# Nanobody substitutions against an iron-sulfur cluster assembly accessory protein

The target is an iron-sulfur cluster assembly accessory protein from Lentisphaerota: MTITESARERLQVLLGRAASSSTGFRYRGHVGTCRGSTPLLYPAEKAGEGEKDVVCNGIQFFVPERFRELFDVVTLDFDDAPLFRRGLYLTWPHGTAACGCQCHD

The starting nanobody, numbered sequentially along its chain: QVQLQESGGGLVQSGGSLRLSCAASRNISDFFNMGWYRQAPGNQRELVASIYSGGGTDYVDSVKGRFTISRDIAENTVYLQMNSLNPEDTAVYYCKGLGYENGRVAIYWGKGTQVTVSS

Co-folded model of the target and the binder:
Amino acid sequence: MTITESARERLQVLLGRAASSSTGFRYRGHVGTCRGSTPLLYPAEKAGEGEKDVVCNGIQFFVPERFRELFDVVTLDFDDAPLFRRGLYLTWPHGTAACGCQCHD
Amino acid sequence: QVQLQESGGGLVQSGGSLRLSCAASRNISDFFNMGWYRQAPGNQRELVASIYSGGGTDYVDSVKGRFTISRDIAENTVYLQMNSLNPEDTAVYYCKGLGYENGRVAIYWGKGTQVTVSS
Repeated sequence: MTITESARERLQVLLGRAASSSTGFRYRGHVGTCRGSTPLLYPAEKAGEGEKDVVCNGIQFFVPERFRELFDVVTLDFDDAPLFRRGLYLTWPHGTAACGCQCHD
Repeated sequence: QVQLQESGGGLVQSGGSLRLSCAASRNISDFFNMGWYRQAPGNQRELVASIYSGGGTDYVDSVKGRFTISRDIAENTVYLQMNSLNPEDTAVYYCKGLGYENGRVAIYWGKGTQVTVSS
């Protein structure tokens, strides 16, 4: 996953507001019909059974195996426009996403 | 070993003020978020205020306009100025830091300081 600086800052805010034991986000794919889909991210304390624990641009993610391929290719961005705002959203990169993901593990 | 140490708690009359301090054993610019939580007996620990590395702040609604979080990077200290205190503010106040340990997000807690507001 490639994470824009605005998305990183938004996730740090959300993590600061989350339950006091949360260290990162569980990634559960997305909802929506196109490349601007809304990510399913849930604050979590640790990786669960069968989840990989990865860090992208200073943000921890807990990624179930079934979402790993999707996680590896998407870009996470943030848009706080006053009307019709997306919030956090996913886009598909043009070409391969291998160079855009700065995750550990 | 990272340590967070709270001070400035105590007994105060309703309408009074207190300033809490949280001294860190390492550079507080290494935390992307620092904050104050409180816990009254029988309740869950709740967020009071937090400050982000960029200087942004958040407050729970019940303290907005009365409490101010701030930091002094040179002193490695985060402060909570508490004004117009009422008995409902009575709790143990904890300092929390969100930072990194071996490349992973880590949570650091202080030991807590008691704040008691008498009517």

All structures and binding outcomes here are computed predictions, not measurements.

## Round 1: p.Tyr100Asn

With p.Tyr100Asn, the binder may well bind far less avidly than the starting design, our first reference. In the binder's CDR3, Tyr100 lies against the target's loop residue Gly58 and hydrogen bonds to its backbone. With asparagine, the model finds no convincing way to dock the binder. The shorter side chain probably cannot reproduce tyrosine's reach and packing.

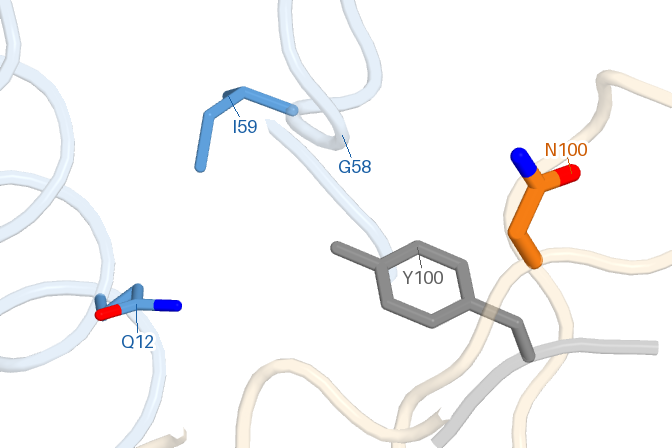
Position 100 in p.Tyr100Asn near target Gln12, Gly58 and Ile59, with the old side chain gray, the new one orange and the target's residues blue. Here and below, any dashes link polar atoms that lie close in one sampled model; the text goes by what most predictions agree on, which may be fewer bonds.

## Round 2: p.Lys96Arg

Predicted engagement of the target intensifies with p.Lys96Arg. At the base of CDR3, both lysine and arginine hydrogen bond to the backbone of the target's Ser20. The contact alone does not explain the gain, though arginine's longer reach and broad guanidinium group may make the bond easier to form. This variant becomes the reference.

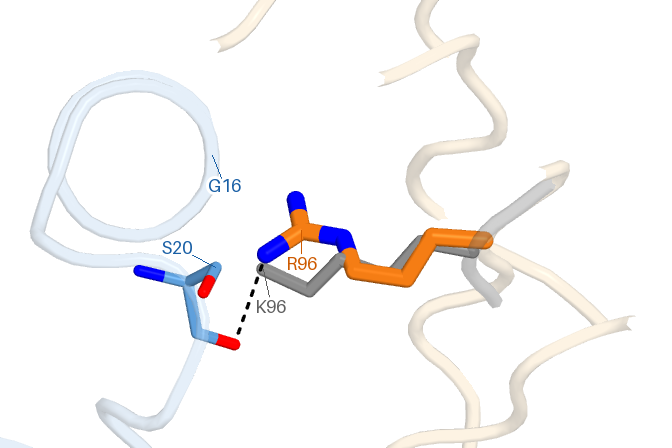
The p.Lys96Arg substitution beside target Gly16 and Ser20.

## Round 3: p.Phe32Leu

From what the model says, p.Phe32Leu likely has little effect on binding. Phe32, in CDR1, rests on the target's helical Gln12 and Leu15. Leucine packs against target Gln12 and Ile59, and its backbone bonds to Gln12.

Binder Asn33 and Ser53 also gain hydrogen bonds to Gln12, while binder Tyr52 loses its bond to the target's Val13 backbone. These and other small shifts appear to cancel, and the reference keeps Phe32.

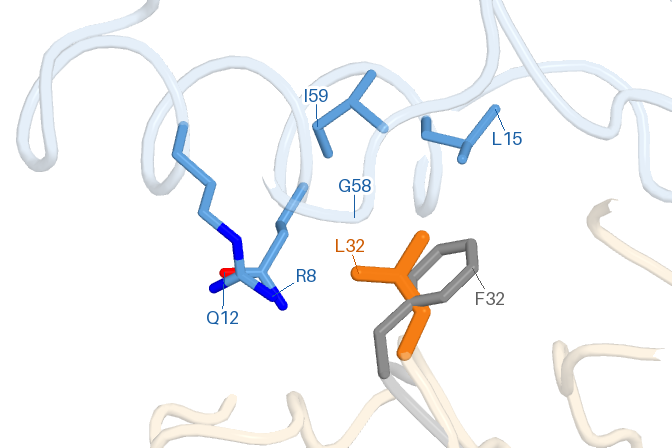
The p.Phe32Leu substitution with target Arg8, Gln12, Leu15, Gly58 and Ile59, the old binder laid onto the new pose.

## Round 4: p.Arg104Tyr

The p.Arg104Tyr variant is predicted to be a much worse binder. Arg104, in CDR3, forms a salt bridge with the target's Asp53 and packs on its strand residues Val55 and Gln60. The tyrosine variant has no reliable pose. An aromatic ring offers packing surface but no positive charge, so the missing salt bridge is a plausible cause. Arg104 stays.

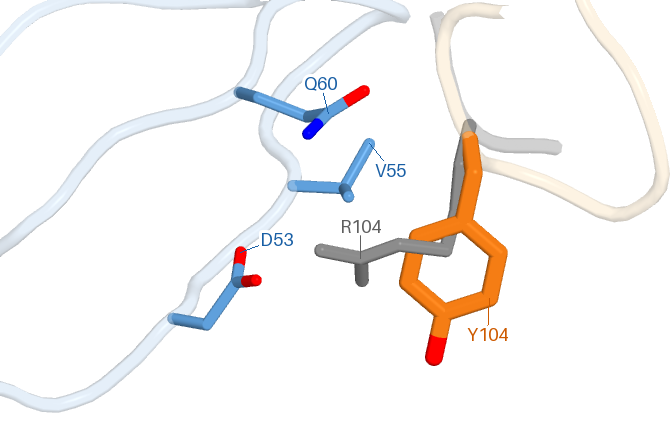
The p.Arg104Tyr variant laid onto the earlier design's pose, near target Asp53, Val55 and Gln60.

## Round 5: p.Arg96Ile

Following p.Arg96Ile, predicted binding falls sharply. Isoleucine's side chain cannot donate the hydrogen bond that binder Arg96 makes to the target's Ser20 backbone, and no credible complex emerges. Since both lysine and arginine make that bond, the position seems to need a long, positively charged donor. The reference retains arginine.

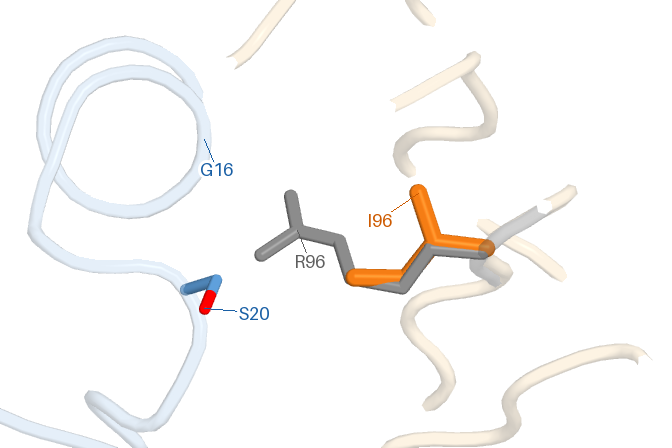
The p.Arg96Ile variant laid onto the earlier design's pose, beside target Gly16 and Ser20.

## Round 6: p.Tyr100Phe

Introducing p.Tyr100Phe greatly lowers the binder's predicted affinity. In the current reference, Tyr100 hydrogen bonds to the target's Gln12 as well as the Gly58 backbone. Phenylalanine lacks only the hydroxyl, yet the model can no longer place the binder with confidence. Together with the asparagine result, this suggests that the site needs a polar group held out at the end of a long ring. Tyr100 remains.

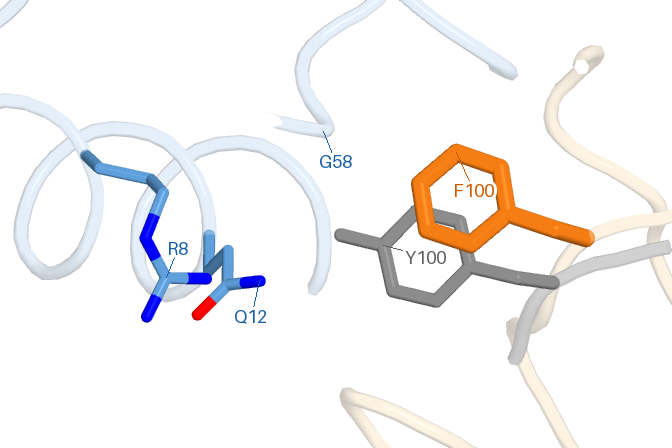
The p.Tyr100Phe substitution near target Arg8, Gln12 and Gly58.

## Round 7: p.Leu98Pro

With p.Leu98Pro, the binder may well hold the target far less tightly. Leu98, in CDR3, only grazes the target's Leu15 and Gly16, but the proline variant finds no dependable pose. Such light contact hardly explains the loss. Leucine may help support CDR3, and proline also restricts the backbone and removes an amide hydrogen. The substitution is dropped.

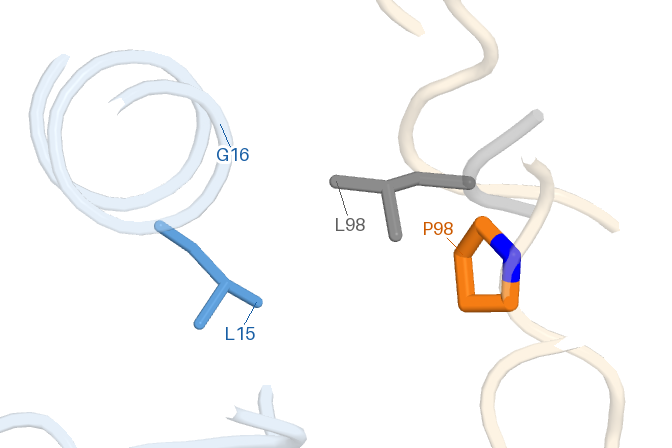
The p.Leu98Pro substitution opposite target Leu15 and Gly16.

## Round 8: p.Asp58Phe

Modelled engagement of the target persists about unchanged with p.Asp58Phe. The binder's Asp58, in CDR2, packs against the target's Arg17 and forms a salt bridge with it. Phenylalanine gives up the charge but keeps the packing, and binder Arg96 gains a hydrogen bond to the target's Gly16 backbone. These contacts may offset the lost bridge. With no clear gain, Asp58 stays.

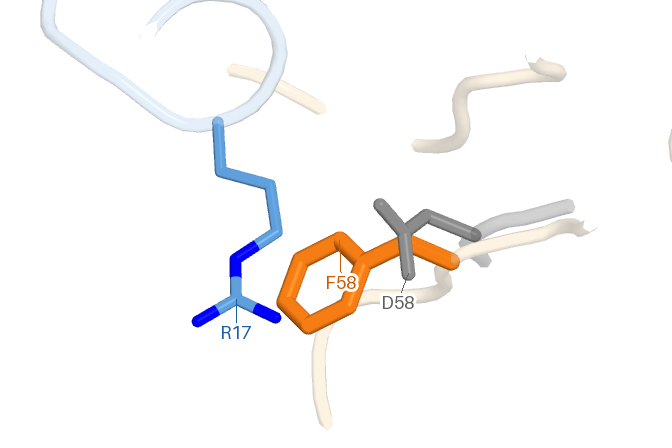
The p.Asp58Phe substitution against target Arg17.

## Round 9: p.Asp58Leu

According to the model, p.Asp58Leu likely leaves binding much as it was. Leucine also packs on the target's Arg17 without a salt bridge, while binder Tyr52 and Leu98 gain packing on target Gly16 and Leu15, respectively. Arginine has a hydrocarbon stem, which may explain why it accepts a nonpolar neighbor, aromatic or not. The reference is unchanged.

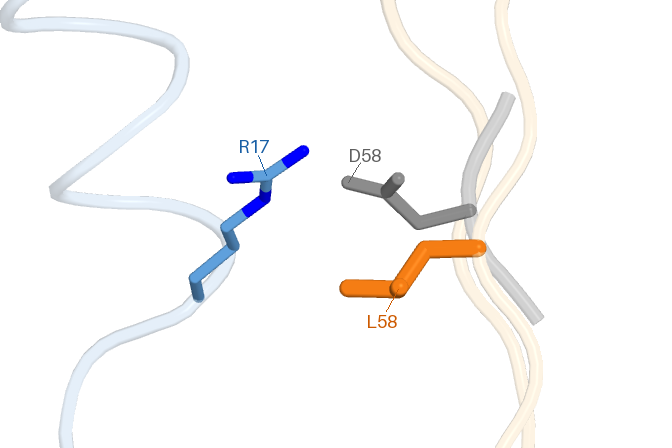
The p.Asp58Leu substitution against target Arg17.

## Round 10: p.Asp58Thr

The p.Asp58Thr variant is probably a far worse binder, by the model's estimate. Threonine still touches the target's Arg17, but the pose shifts and binder Arg96 loses its bond to the target's Ser20 backbone. Losing the charge cannot be the whole reason, since phenylalanine and leucine are tolerated. Short, beta-branched threonine may offer too little surface to make up for it. Asp58 is kept.

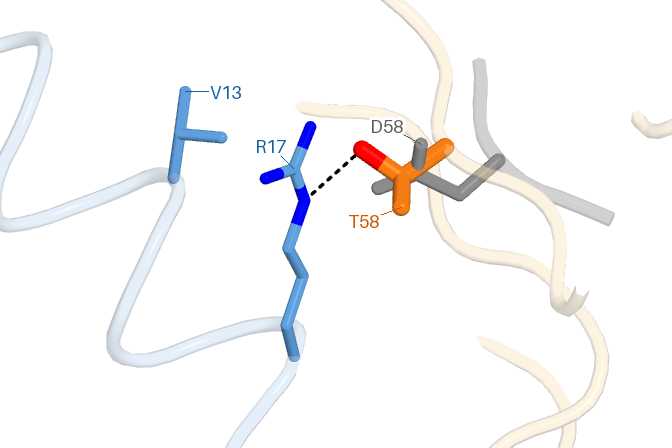
The p.Asp58Thr substitution near target Val13 and Arg17.

## Round 11: p.Tyr52Val

Following p.Tyr52Val, predicted binding is enhanced. Tyr52, in CDR2, packs on the target's Val13 and hydrogen bonds to its backbone. Valine gives up that bond and packs against Glu9, Gln12 and Val13 on the target's helix.

Elsewhere in the binder, Asn33 and Tyr37 gain hydrogen bonds to the backbones of target Gln12 and Gly16, and Leu47 meets target Arg17, although Arg104 and Val105 lose some packing. The smaller side chain probably lets the helix settle closer. This variant becomes the reference.

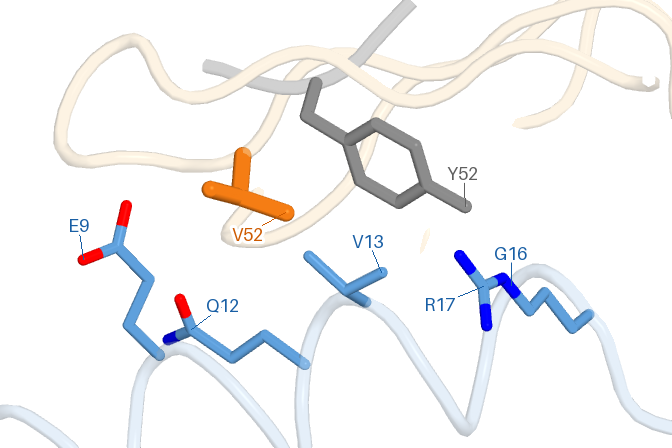
The p.Tyr52Val substitution with target Glu9, Gln12, Val13, Gly16 and Arg17.

## Round 12: p.Gly56Leu

Introducing p.Gly56Leu raises the binder's predicted affinity. Gly56, in CDR2, has no side chain and only brushes the target's Glu9. Leucine packs on both Glu9 and Val13, a turn apart on the target's helix, and the backbone of binder Tyr59 gains a hydrogen bond to target Arg17. Covering more of the nonpolar Val13 is a likely source of the gain. Leu56 joins Arg96 and Val52 in the reference.

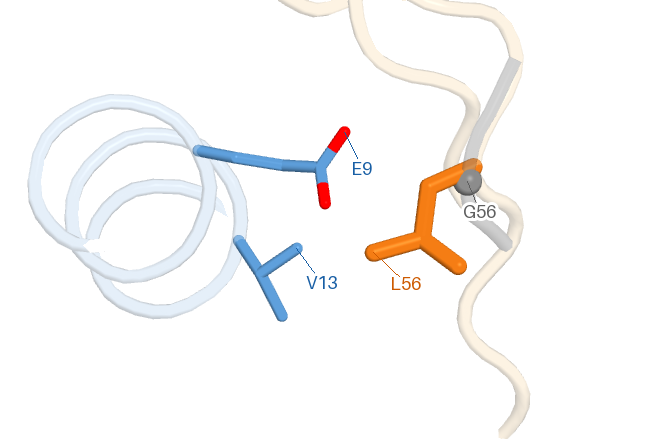
The p.Gly56Leu substitution against target Glu9 and Val13.

## Round 13: p.Asn33Asp

With p.Asn33Asp, the binder may well bind much less avidly. Asn33, in CDR1, hydrogen bonds to the backbone of the target's Gln12, and the aspartate variant yields no trustworthy pose. The two residues are nearly the same shape, but aspartate's charged side chain cannot donate a hydrogen bond and would probably repel a backbone carbonyl. Asn33 stays.

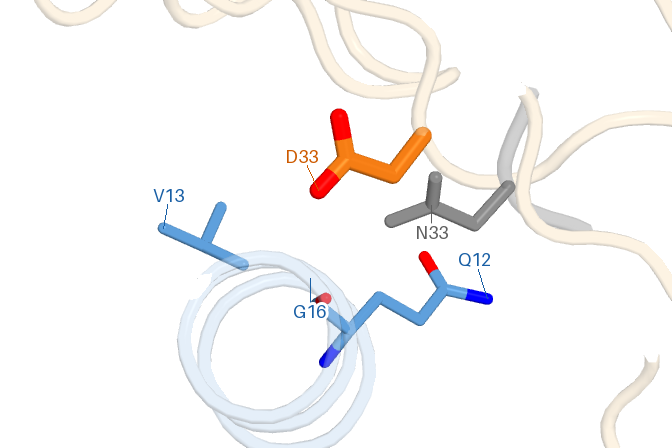
The p.Asn33Asp substitution near target Gln12, Val13 and Gly16.

## Round 14: p.Phe32His

Predicted engagement of the target wanes with p.Phe32His. Where binder Phe32 packs on target Gln12 and Leu15, histidine packs on Gln12 and Gly58 and hydrogen bonds to both. Despite some further gains elsewhere, binder Tyr100 loses its bond to the target's Gly58 backbone, and binder Val105 loses its backbone bond to target Gln60.

Histidine may compete with Tyr100 for Gly58, which nonpolar phenylalanine and leucine would not do. The reference keeps Phe32.

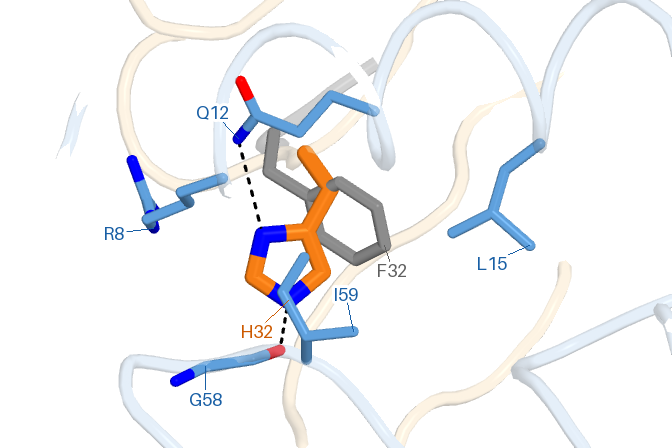
The p.Phe32His substitution among target Arg8, Gln12, Leu15, Gly58 and Ile59.

## Round 15: p.Tyr100Ser

The model indicates that p.Tyr100Ser likely diminishes binding. Binder Tyr100 packs and hydrogen bonds at the target's Gly58, whereas serine makes no lasting contact with the target. It has a hydroxyl, but apparently too close to its own backbone to reach. As with asparagine and phenylalanine, supplying only part of tyrosine's chemistry seems insufficient, and Tyr100 is retained.

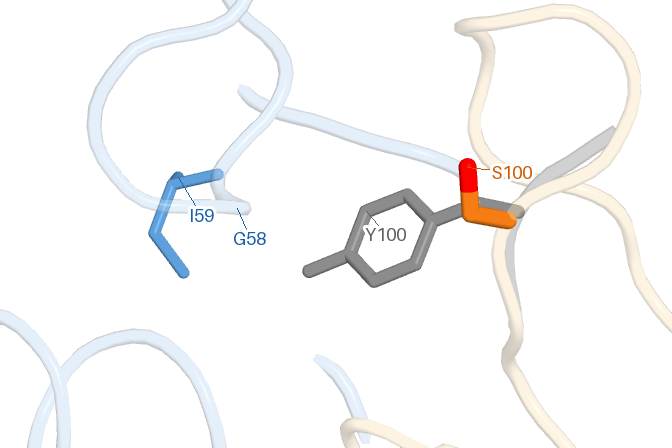
The p.Tyr100Ser substitution near target Gly58 and Ile59.

## Round 16: p.Tyr59Asp

The model marks p.Tyr59Asp as probably a neutral change. The binder's Tyr59, in CDR2, bonds to the target's Arg17 through its backbone, while aspartate has no consistent target contact. Both that bond and the tyrosine side chain therefore seem to contribute little. The reference is unchanged.

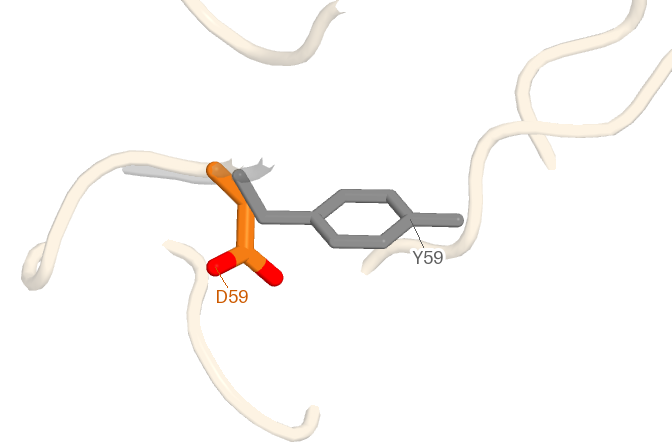
The p.Tyr59Asp substitution, with no target residue close enough to be drawn.

## Round 17: p.Ile107Tyr

Following p.Ile107Tyr, predicted binding is greatly reduced. Ile107, in CDR3, packs on the target's Ser21 and Thr23. Tyrosine instead packs on target Ser20 and hydrogen bonds to the backbones of Ala19, Ser20 and Ser22.

Meanwhile, binder Arg96 trades its bond to target Ser20 for one to Gly16, and binder Leu98 and Tyr100 lose their packing on target Leu15 and Gly58. The bulky ring appears to win its new bonds by disturbing the rest of CDR3. Ile107 stays.

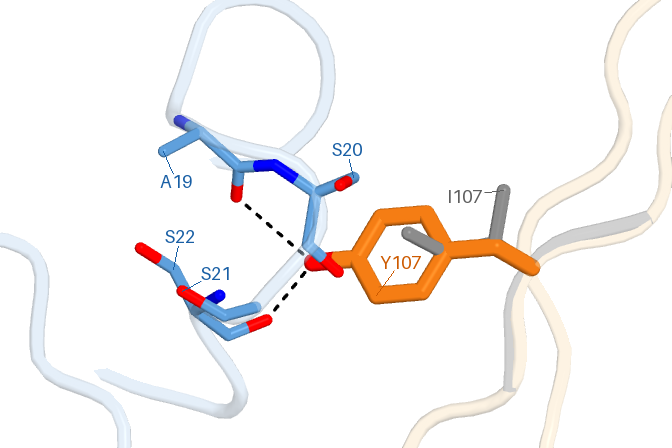
The p.Ile107Tyr substitution with target Ala19, Ser20, Ser21 and Ser22, the old binder laid onto the new pose.

## Round 18: p.Leu98Ala

Introducing p.Leu98Ala sharply lowers the binder's predicted affinity. In this reference, Leu98 packs on the target's Leu15. Alanine has no stable contact, and binder Ile107 also loses its packing on target Ser21 and Thr23. Alongside the proline result, this suggests that leucine's bulk both covers Leu15 and holds neighboring CDR3 residues in place. Leu98 is kept.

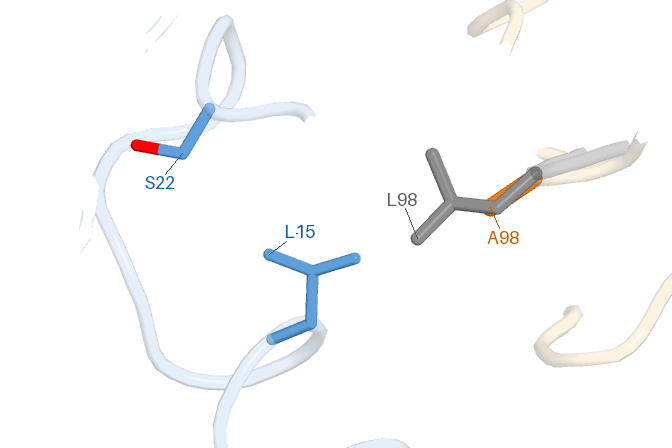
The p.Leu98Ala substitution near target Leu15 and Ser22.

## The final design

The best design is the reference from round 12, carrying p.Tyr52Val, p.Gly56Leu and p.Lys96Arg. It is predicted to bind far better than the starting nanobody, although confidence in its modelled interface is only moderate.

Its sequence is: QVQLQESGGGLVQSGGSLRLSCAASRNISDFFNMGWYRQAPGNQRELVASIVSGGLTDYVDSVKGRFTISRDIAENTVYLQMNSLNPEDTAVYYCRGLGYENGRVAIYWGKGTQVTVSS

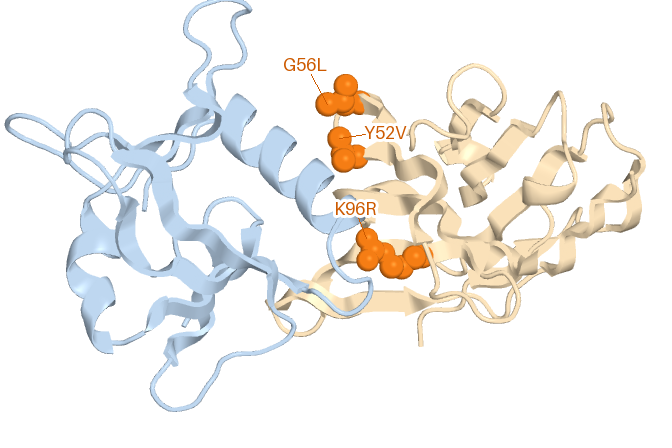
The final complex, with the target pale blue, the binder pale orange and the side chains that differ from the start as orange spheres.

## What this target wants from a binder

Along the target's helix, the predictions favor nonpolar packing from binder Val52 and Leu56 around Val13, Leu98 on Leu15, and phenylalanine or leucine at position 32 by Gln12. Binder position 58, facing target Arg17, accepts aspartate or a sizeable nonpolar residue.

They also favor precisely placed polar groups. Binder Asn33, Arg96 and Tyr100 bond to the target's backbone at Gln12, Ser20 and Gly58, respectively, and binder Arg104 pairs with target Asp53. Compact Ile107 suits the target's Ser21 and Thr23. Binder Tyr37, Leu47, Ser53, Val105 and Trp109 also make contact but are untested.

The predictions argue against removing those hydrogen bond donors, shrinking or stiffening position 98, or placing threonine at 58. They also disfavor histidine at 32 and tyrosine at 107, where new hydrogen bonds come at the expense of established contacts.